# Designing a minibinder against a CdiI immunity protein

The target is a bacterial CdiI immunity protein domain-containing protein, and the sequence shown may be just one domain of it. Its binding site spans helices and loops, mixing nonpolar side chains with acidic and other polar ones.

Target sequence: MTRDETVIGECLRTAVEGPFFPDGELHTLLGLFREELAAVLEAWPTFHDVETQRDAVNGTLNNLLNHPHAEWASWPRYISAAPEEVAAVYERWWSANARAD

Starting binder sequence: VSRSAAQITRKDRKAAKETERLFNRLRRGVAALKKAKAAGISSGEFKKLVKKAWDGFEKELNKVLEKIKDDKEFVKDIESVAEKLKTYLASL

This is the structural model for those sequences.
Amino acid sequence: MTRDETVIGECLRTAVEGPFFPDGELHTLLGLFREELAAVLEAWPTFHDVETQRDAVNGTLNNLLNHPHAEWASWPRYISAAPEEVAAVYERWWSANARAD
Amino acid sequence: VSRSAAQITRKDRKAAKETERLFNRLRRGVAALKKAKAAGISSGEFKKLVKKAWDGFEKELNKVLEKIKDDKEFVKDIESVAEKLKTYLASL
């Protein structure tokens, strides 16, 4: 896997297993349920449903960076990349994966 | 406790995806406004544009909430997240 894919994988695992998105918020913020996100994580960096994978990655990265969670102190326990690096990874990912529709 | 995908109606699944799309559009729009502020638009113009983006988001979100109004727990969850975001945007 590329460095970017490795960082995204850590973020996906963090969303599934970490404290950033309690069950009462995860579905609302990401548009997916925890078990759906876990399926994307297990298959990462591939997945049979490209749109669900894109929703999972976008929802995870955008909310870790931009939702006002109260878990910034927990970040280093779960994600080896600093928030600034994750933001750069997200921008590169978005440029490569966003649909123009 | 948590609700699983097996416990959620098809209507709630659709509403969750619509809601995420609305949040995502708002967050990306605000990110663009932050770049514009860094490039020199005034704080007053920035705040007016953020409020405009919020007002459009709120109108669309209310349409989604009406569709699922019978699921009071889900409505409460969405409103809680939206209020956190509103408070954050007001702090910018």

The 92-residue binder meets this site through its N-terminal loop and helices 1 and 3. All structures and outcomes here are computed predictions, with no measured affinities behind them. Each step mutates the current lead, meaning the best design so far, and is compared with it. Residues belong to the binder unless marked as the target's.

## Step 1: A16->L

Q: A16 in helix 1 rests against target G31. What does the larger leucine do?

A: The mutation is expected to help greatly, and the variant becomes the current lead. L16 reaches target H27 and F33, probably burying surface that alanine leaves open. Elsewhere, A5 meets target E36 and F23 meets target L29, while R27 loses its hydrogen bond to target N63 and I78 eases off target T28.

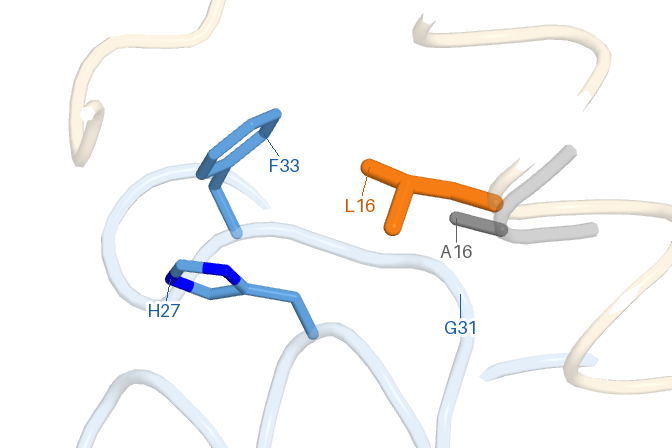
A16->L is shown with the old side chain in gray, the new one in orange and target H27, G31 and F33 in blue. The close-ups each come from a single predicted structure, whose polar contacts are dashed; a bond that most other predictions lack is treated as absent in the text.

## Step 2: L16->E/I78->L

Q: L16 lies against target H27 and F33, while I78 in helix 3 only grazes target T28. How does this pair fare?

A: It scores far below the current lead and is dropped. E16 contacts target H27 and G31 but loses target F33, and L78 remains marginal. Partly burying a charge in place of leucine is a likely cost, though the two effects are not separated.

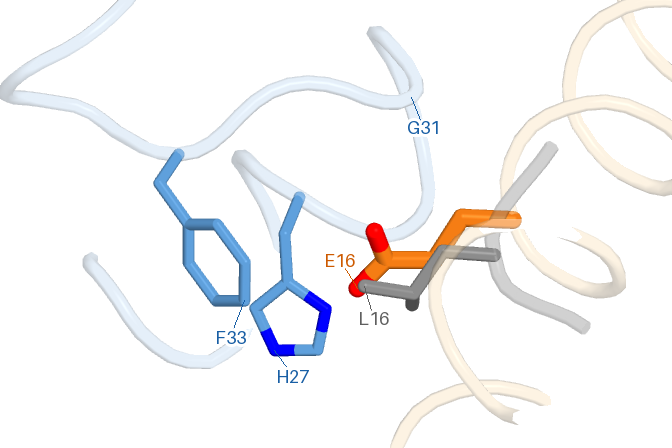
L16->E is shown beside target H27, G31 and F33.

## Step 3: L16->V/D77->E

Q: L16 covers target H27 and F33, and D77 in helix 3 touches target G24. What if the first shrinks and the second lengthens?

A: The variant ranks lower, so the lead stands. V16 touches target H27 and G31, and E77 hydrogen-bonds to target H27. Valine seems too short to reach target F33, as alanine does, but E77 may share the blame.

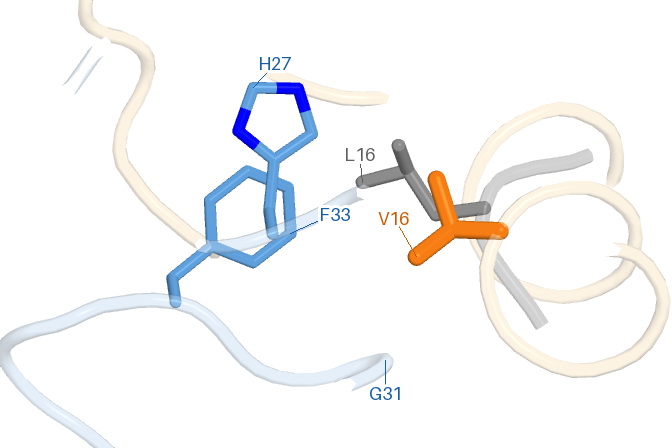
L16->V appears with target H27, G31 and F33.

## Step 4: R3->K

Q: R3, in the N-terminal loop, brushes target H27 and F33. Does a different positive side chain matter?

A: The ranking is about the same, and R3 stays. K3 only skims target F33, which suggests that little depends on arginine's particular shape here.

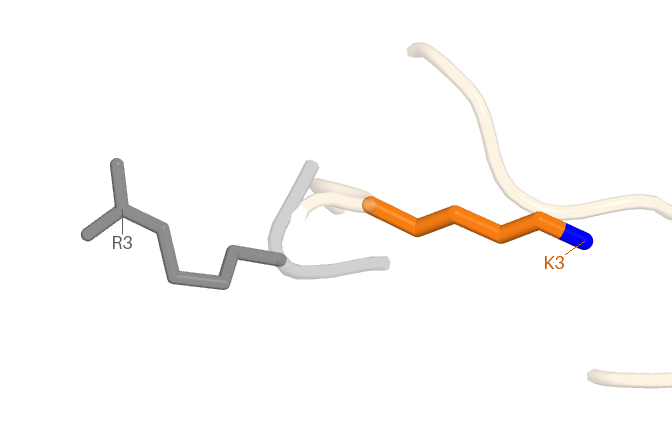
R3->K is shown with the old binder laid onto the new pose and no target residue near enough to draw.

## Step 5: F23->P/I78->T

Q: F23 in helix 1 sits against target T28 and L29, and I78 lightly touches target T28. What follows from proline and threonine?

A: Together they are expected to hurt badly, and neither is kept. The binder cannot be placed reliably on the target, so its new contacts are unknown. Proline plausibly disrupts the helix as well as removing the aromatic ring, though the more polar T78 could contribute.

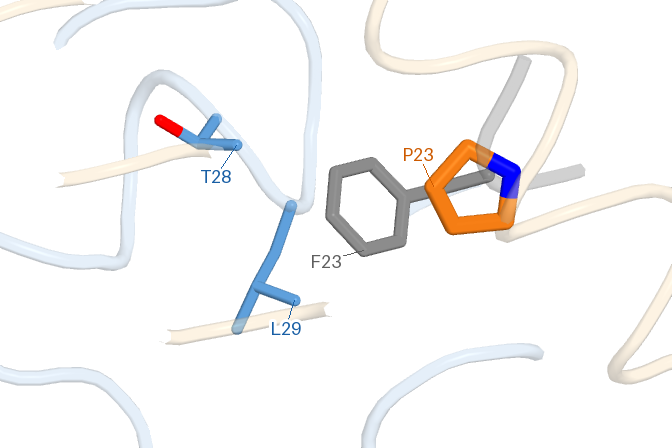
F23->P is shown with target T28 and L29.

## Step 6: R3->N/K84->N

Q: R3 grazes target H27 and F33, while K84 in helix 3 forms a salt bridge with target E25 and leans on target P68. What happens when both become asparagine?

A: The design scores below the current lead and is set aside. N3 stays peripheral, and N84 hardly reaches target E25. The lost salt bridge is the likeliest cause, although neither mutation is tested alone.

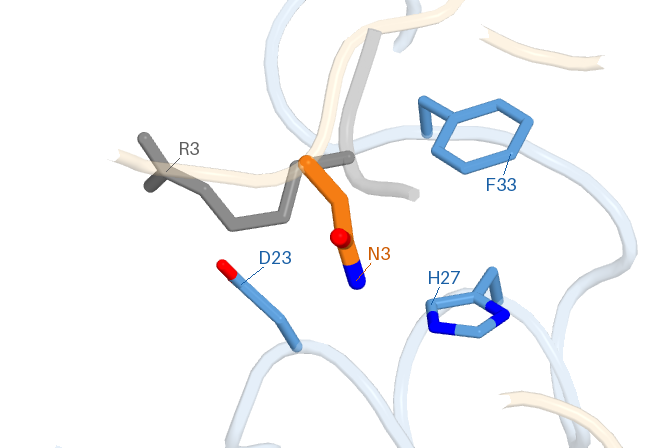
R3->N appears near target D23, H27 and F33.

## Step 7: V81->T/L85->V

Q: In helix 3, V81 nestles among target E25, T28 and L29, whereas L85 makes no lasting contact with the target. How do these mutations compare with the lead?

A: The pair ranks higher and is carried into the current lead. T81 keeps the same neighbors, V85 just reaches target H67, and R27 gains a hydrogen bond to that histidine. Threonine's hydroxyl may suit this partly polar patch, or the smaller V85 may let the helices settle differently. Neither can be credited alone.

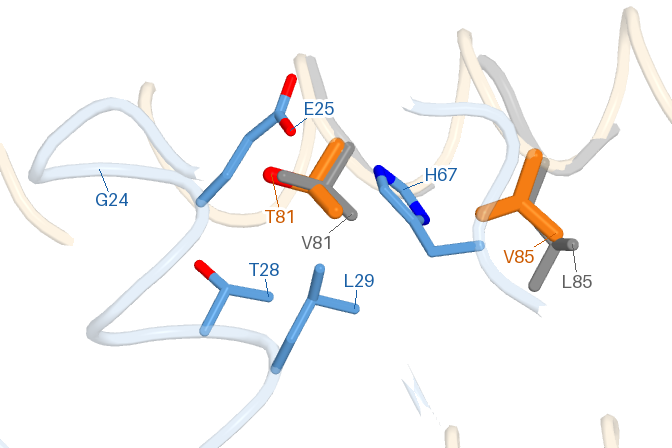
V81->T/L85->V is shown with target G24, E25, T28, L29 and H67.

## Step 8: F23->I

Q: The ring of F23 spans target T28 and L29. What does a nonaromatic hydrophobic residue do here?

A: Isoleucine is expected to hurt, so F23 remains. I23 holds target L29 but loses target T28, suggesting that the ring's reach matters along with its nonpolar character.

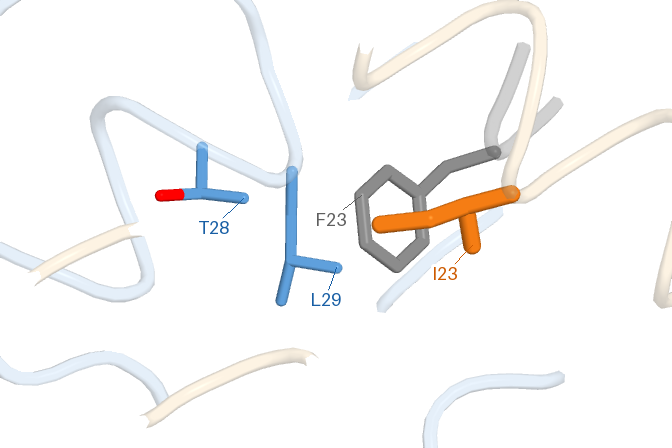
F23->I appears beside target T28 and L29.

## Step 9: T81->Q

Q: T81 contacts target E25, T28 and L29. What comes of a longer polar side chain?

A: This variant ranks far lower, and T81 stays. Q81 retains those neighbors and adds a hydrogen bond to target H67. However, F23 loses target T28 and L29, and E20 also loses target L29. Glutamine probably crowds a space that fits valine or threonine, displacing packing worth more than the new bond.

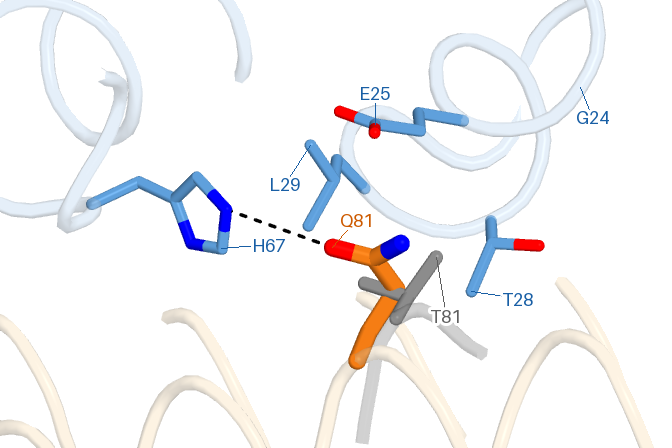
T81->Q is shown among target G24, E25, T28, L29 and H67.

## Step 10: R13->N

Q: R13 in helix 1 makes a salt bridge with target E36. What if it becomes short and neutral?

A: The result is roughly level with the current lead, which is retained. N13 has no persistent target contact, while K17 gains a hydrogen bond to the backbone of target G31. Either the bridge contributes little or the new bond offsets its loss.

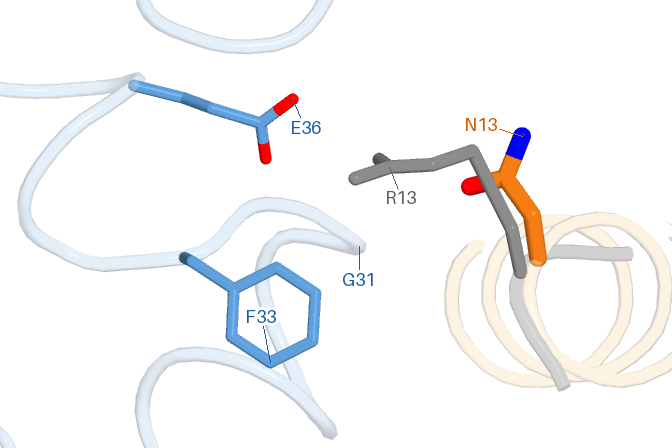
R13->N appears with target G31, F33 and E36.

## Step 11: R13->Y/K84->M

Q: R13 pairs with target E36, and K84 pairs with target E25 while touching target P68. How do two uncharged replacements do?

A: They score far below the current lead and are discarded. No dependable bound arrangement emerges, so contacts cannot explain the result. Since R13 proves replaceable in step 10, suspicion falls on the lost charge at 84, but bulky tyrosine or the loss of both bridges could also be responsible.

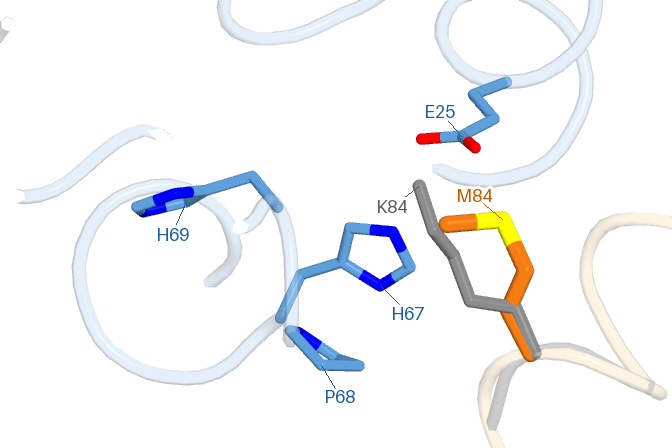
K84->M is shown with the variant laid onto the earlier design's pose, near target E25, H67, P68 and H69.

## Step 12: S4->A

Q: Loop residue S4 makes glancing contact with target F33 and E35. What does removing its hydroxyl do?

A: No clear change is expected, and the lead keeps S4. A4 has no regular partner on the target, consistent with a position at the edge of the interface.

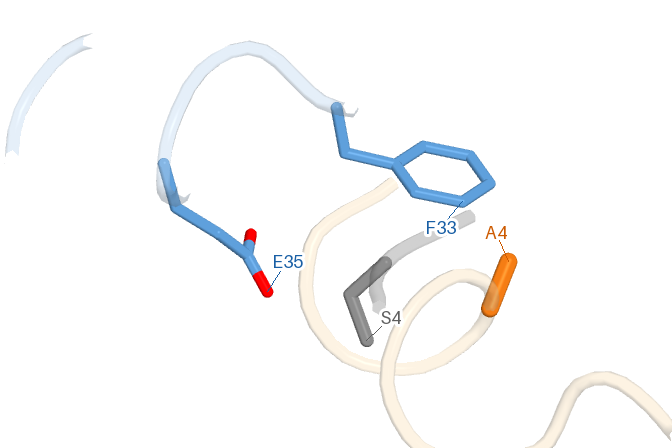
S4->A appears near target F33 and E35.

## Step 13: Y88->F

Q: Y88 in helix 3 rests on target P68. How does the ring fare without its hydroxyl?

A: It ranks about level, leaving the lead unchanged. F88 still lies on target P68, though T81 slips away from target E25. The hydroxyl appears dispensable for this contact.

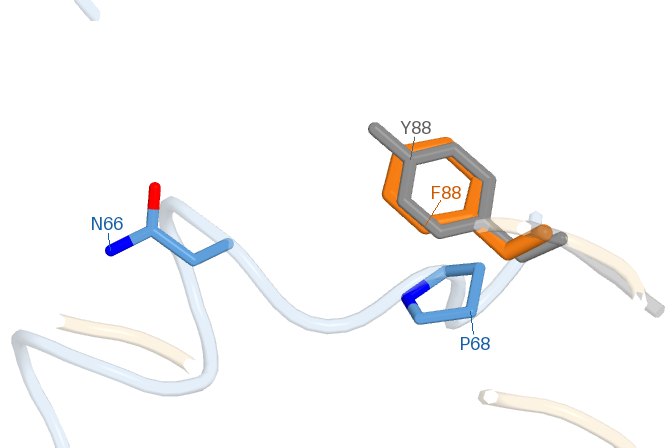
Y88->F is shown beside target N66 and P68.

## Step 14: Y88->L

Q: Y88 presents an aromatic ring to target P68. What if leucine takes its place?

A: The two designs score about the same, so Y88 is kept. L88 also covers target P68, and T81 again loses target E25. This proline seems to accept aromatic and aliphatic partners alike.

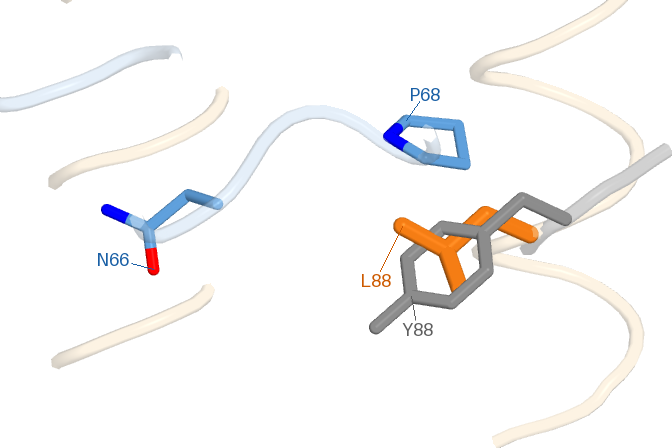
Y88->L appears with target N66 and P68.

## Step 15: D77->Q/K84->Q

Q: D77 touches target G24, while K84 bridges to target E25 and contacts target P68. What do glutamines do at both positions?

A: The pair is expected to hurt and is not adopted. Q77 still meets target G24. Q84 trades the salt bridge for hydrogen bonds to target H67 and the backbone of target P68. These may be a poor substitute for the charge pair, although Q77 and the loss of R27's bond to target H67 could also matter.

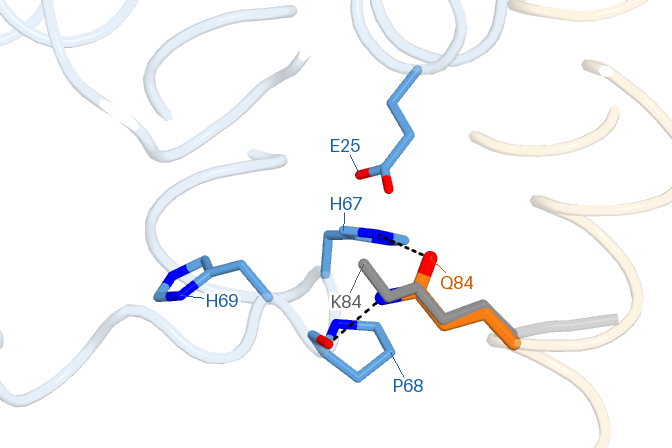
K84->Q is shown with target E25, H67, P68 and H69.

## Step 16: K17->H

Q: In the current lead, K17 of helix 1 only just reaches target D55. What does histidine change?

A: The ranking hardly moves, and K17 stays. H17 brushes target G31 instead, so one marginal contact apparently replaces another.

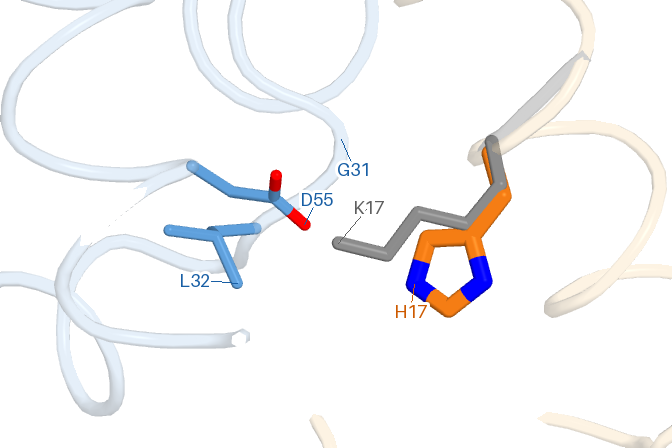
K17->H appears near target G31, L32 and D55.

## Step 17: R27->L

Q: R27 in helix 1 hydrogen-bonds to target N63 and H67 and lies against target N66 and H67. How does a nonpolar side chain compare?

A: Leucine scores above arginine, and this design becomes the current lead. L27 keeps the packing against target N66 and H67 without the hydrogen bonds. Neighboring R28 now contacts target Y90 and forms a salt bridge with target E91. These gains may outweigh the lost bonds, the loss of T81's contact with target E25, and a new approach of R21 to the like-charged target R99.

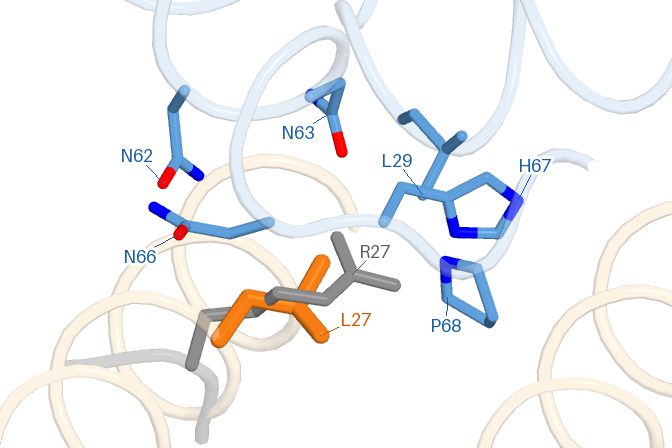
R27->L is shown among target L29, N62, N63, N66, H67 and P68.

## Step 18: K84->R

Q: K84 pairs with target E25 and leans on target P68. What happens with arginine?

A: It is expected neither to help nor to hurt appreciably, so K84 remains. R84 preserves the salt bridge and hydrogen-bonds to the backbone of target P68, while R21 moves away from target R99. Positive charge seems to count for more here than which residue supplies it.

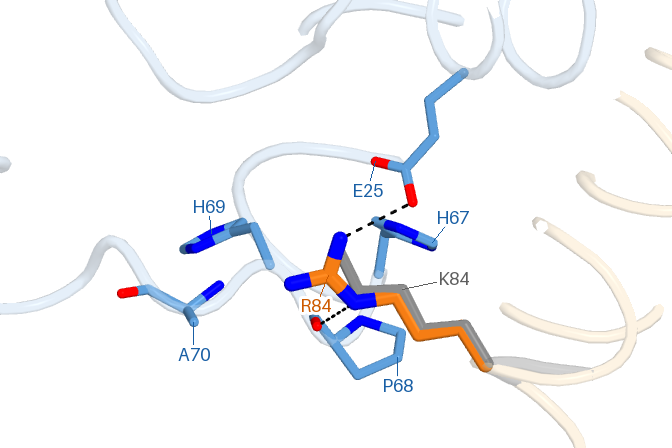
K84->R appears with target E25, H67, P68, H69 and A70.

## The best design

The top-ranked design carries A16->L/R27->L/V81->T/L85->V, from steps 1, 7 and 17, and ranks far higher than the start.

Final binder sequence: VSRSAAQITRKDRKALKETERLFNRLLRGVAALKKAKAAGISSGEFKKLVKKAWDGFEKELNKVLEKIKDDKEFVKDIESTAEKVKTYLASL

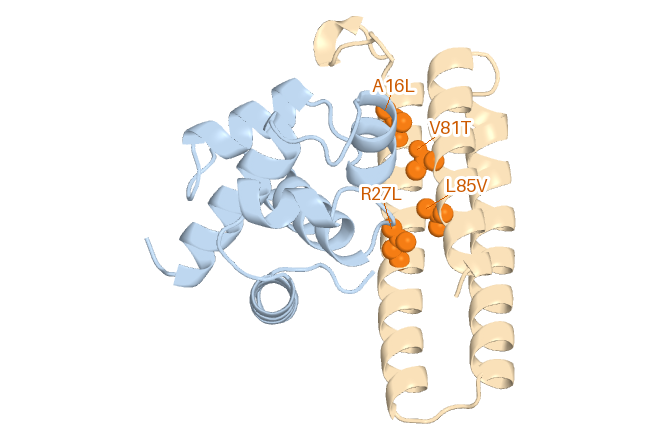
The whole final complex is shown with the target in pale blue, the binder in pale orange and the side chains that differ from the start as orange spheres.

## What this target wants from a binder

Along helix 1, the predictions favor nonpolar side chains with enough reach. Leucine at 16 gives the largest gain, meeting target H27 and F33 when introduced, although those contacts are not evident in the final model. Phenylalanine is preferred at 23, over target T28 and L29. Leucine suits 27, against target N66 and H67, with R28 beside it engaging target Y90, E91 and W94.

Along helix 3, they favor a compact residue at 81, best seen as threonine together with valine at 85. Position 84 appears to need lysine or arginine facing target E25: every variant without that charge ranks lower, though each carries a second mutation. Tyrosine, phenylalanine and leucine all serve at 88, against target P68. The single mutations tried at 3, 4, 13 and 17 make little difference.

The predictions argue against a short or acidic residue at 16, isoleucine or proline at 23, a long side chain such as glutamine at 81, and a neutral one at 84, with less certainty where mutations come in pairs. They also discourage adding a hydrogen bond at the expense of the packing around target T28 and L29.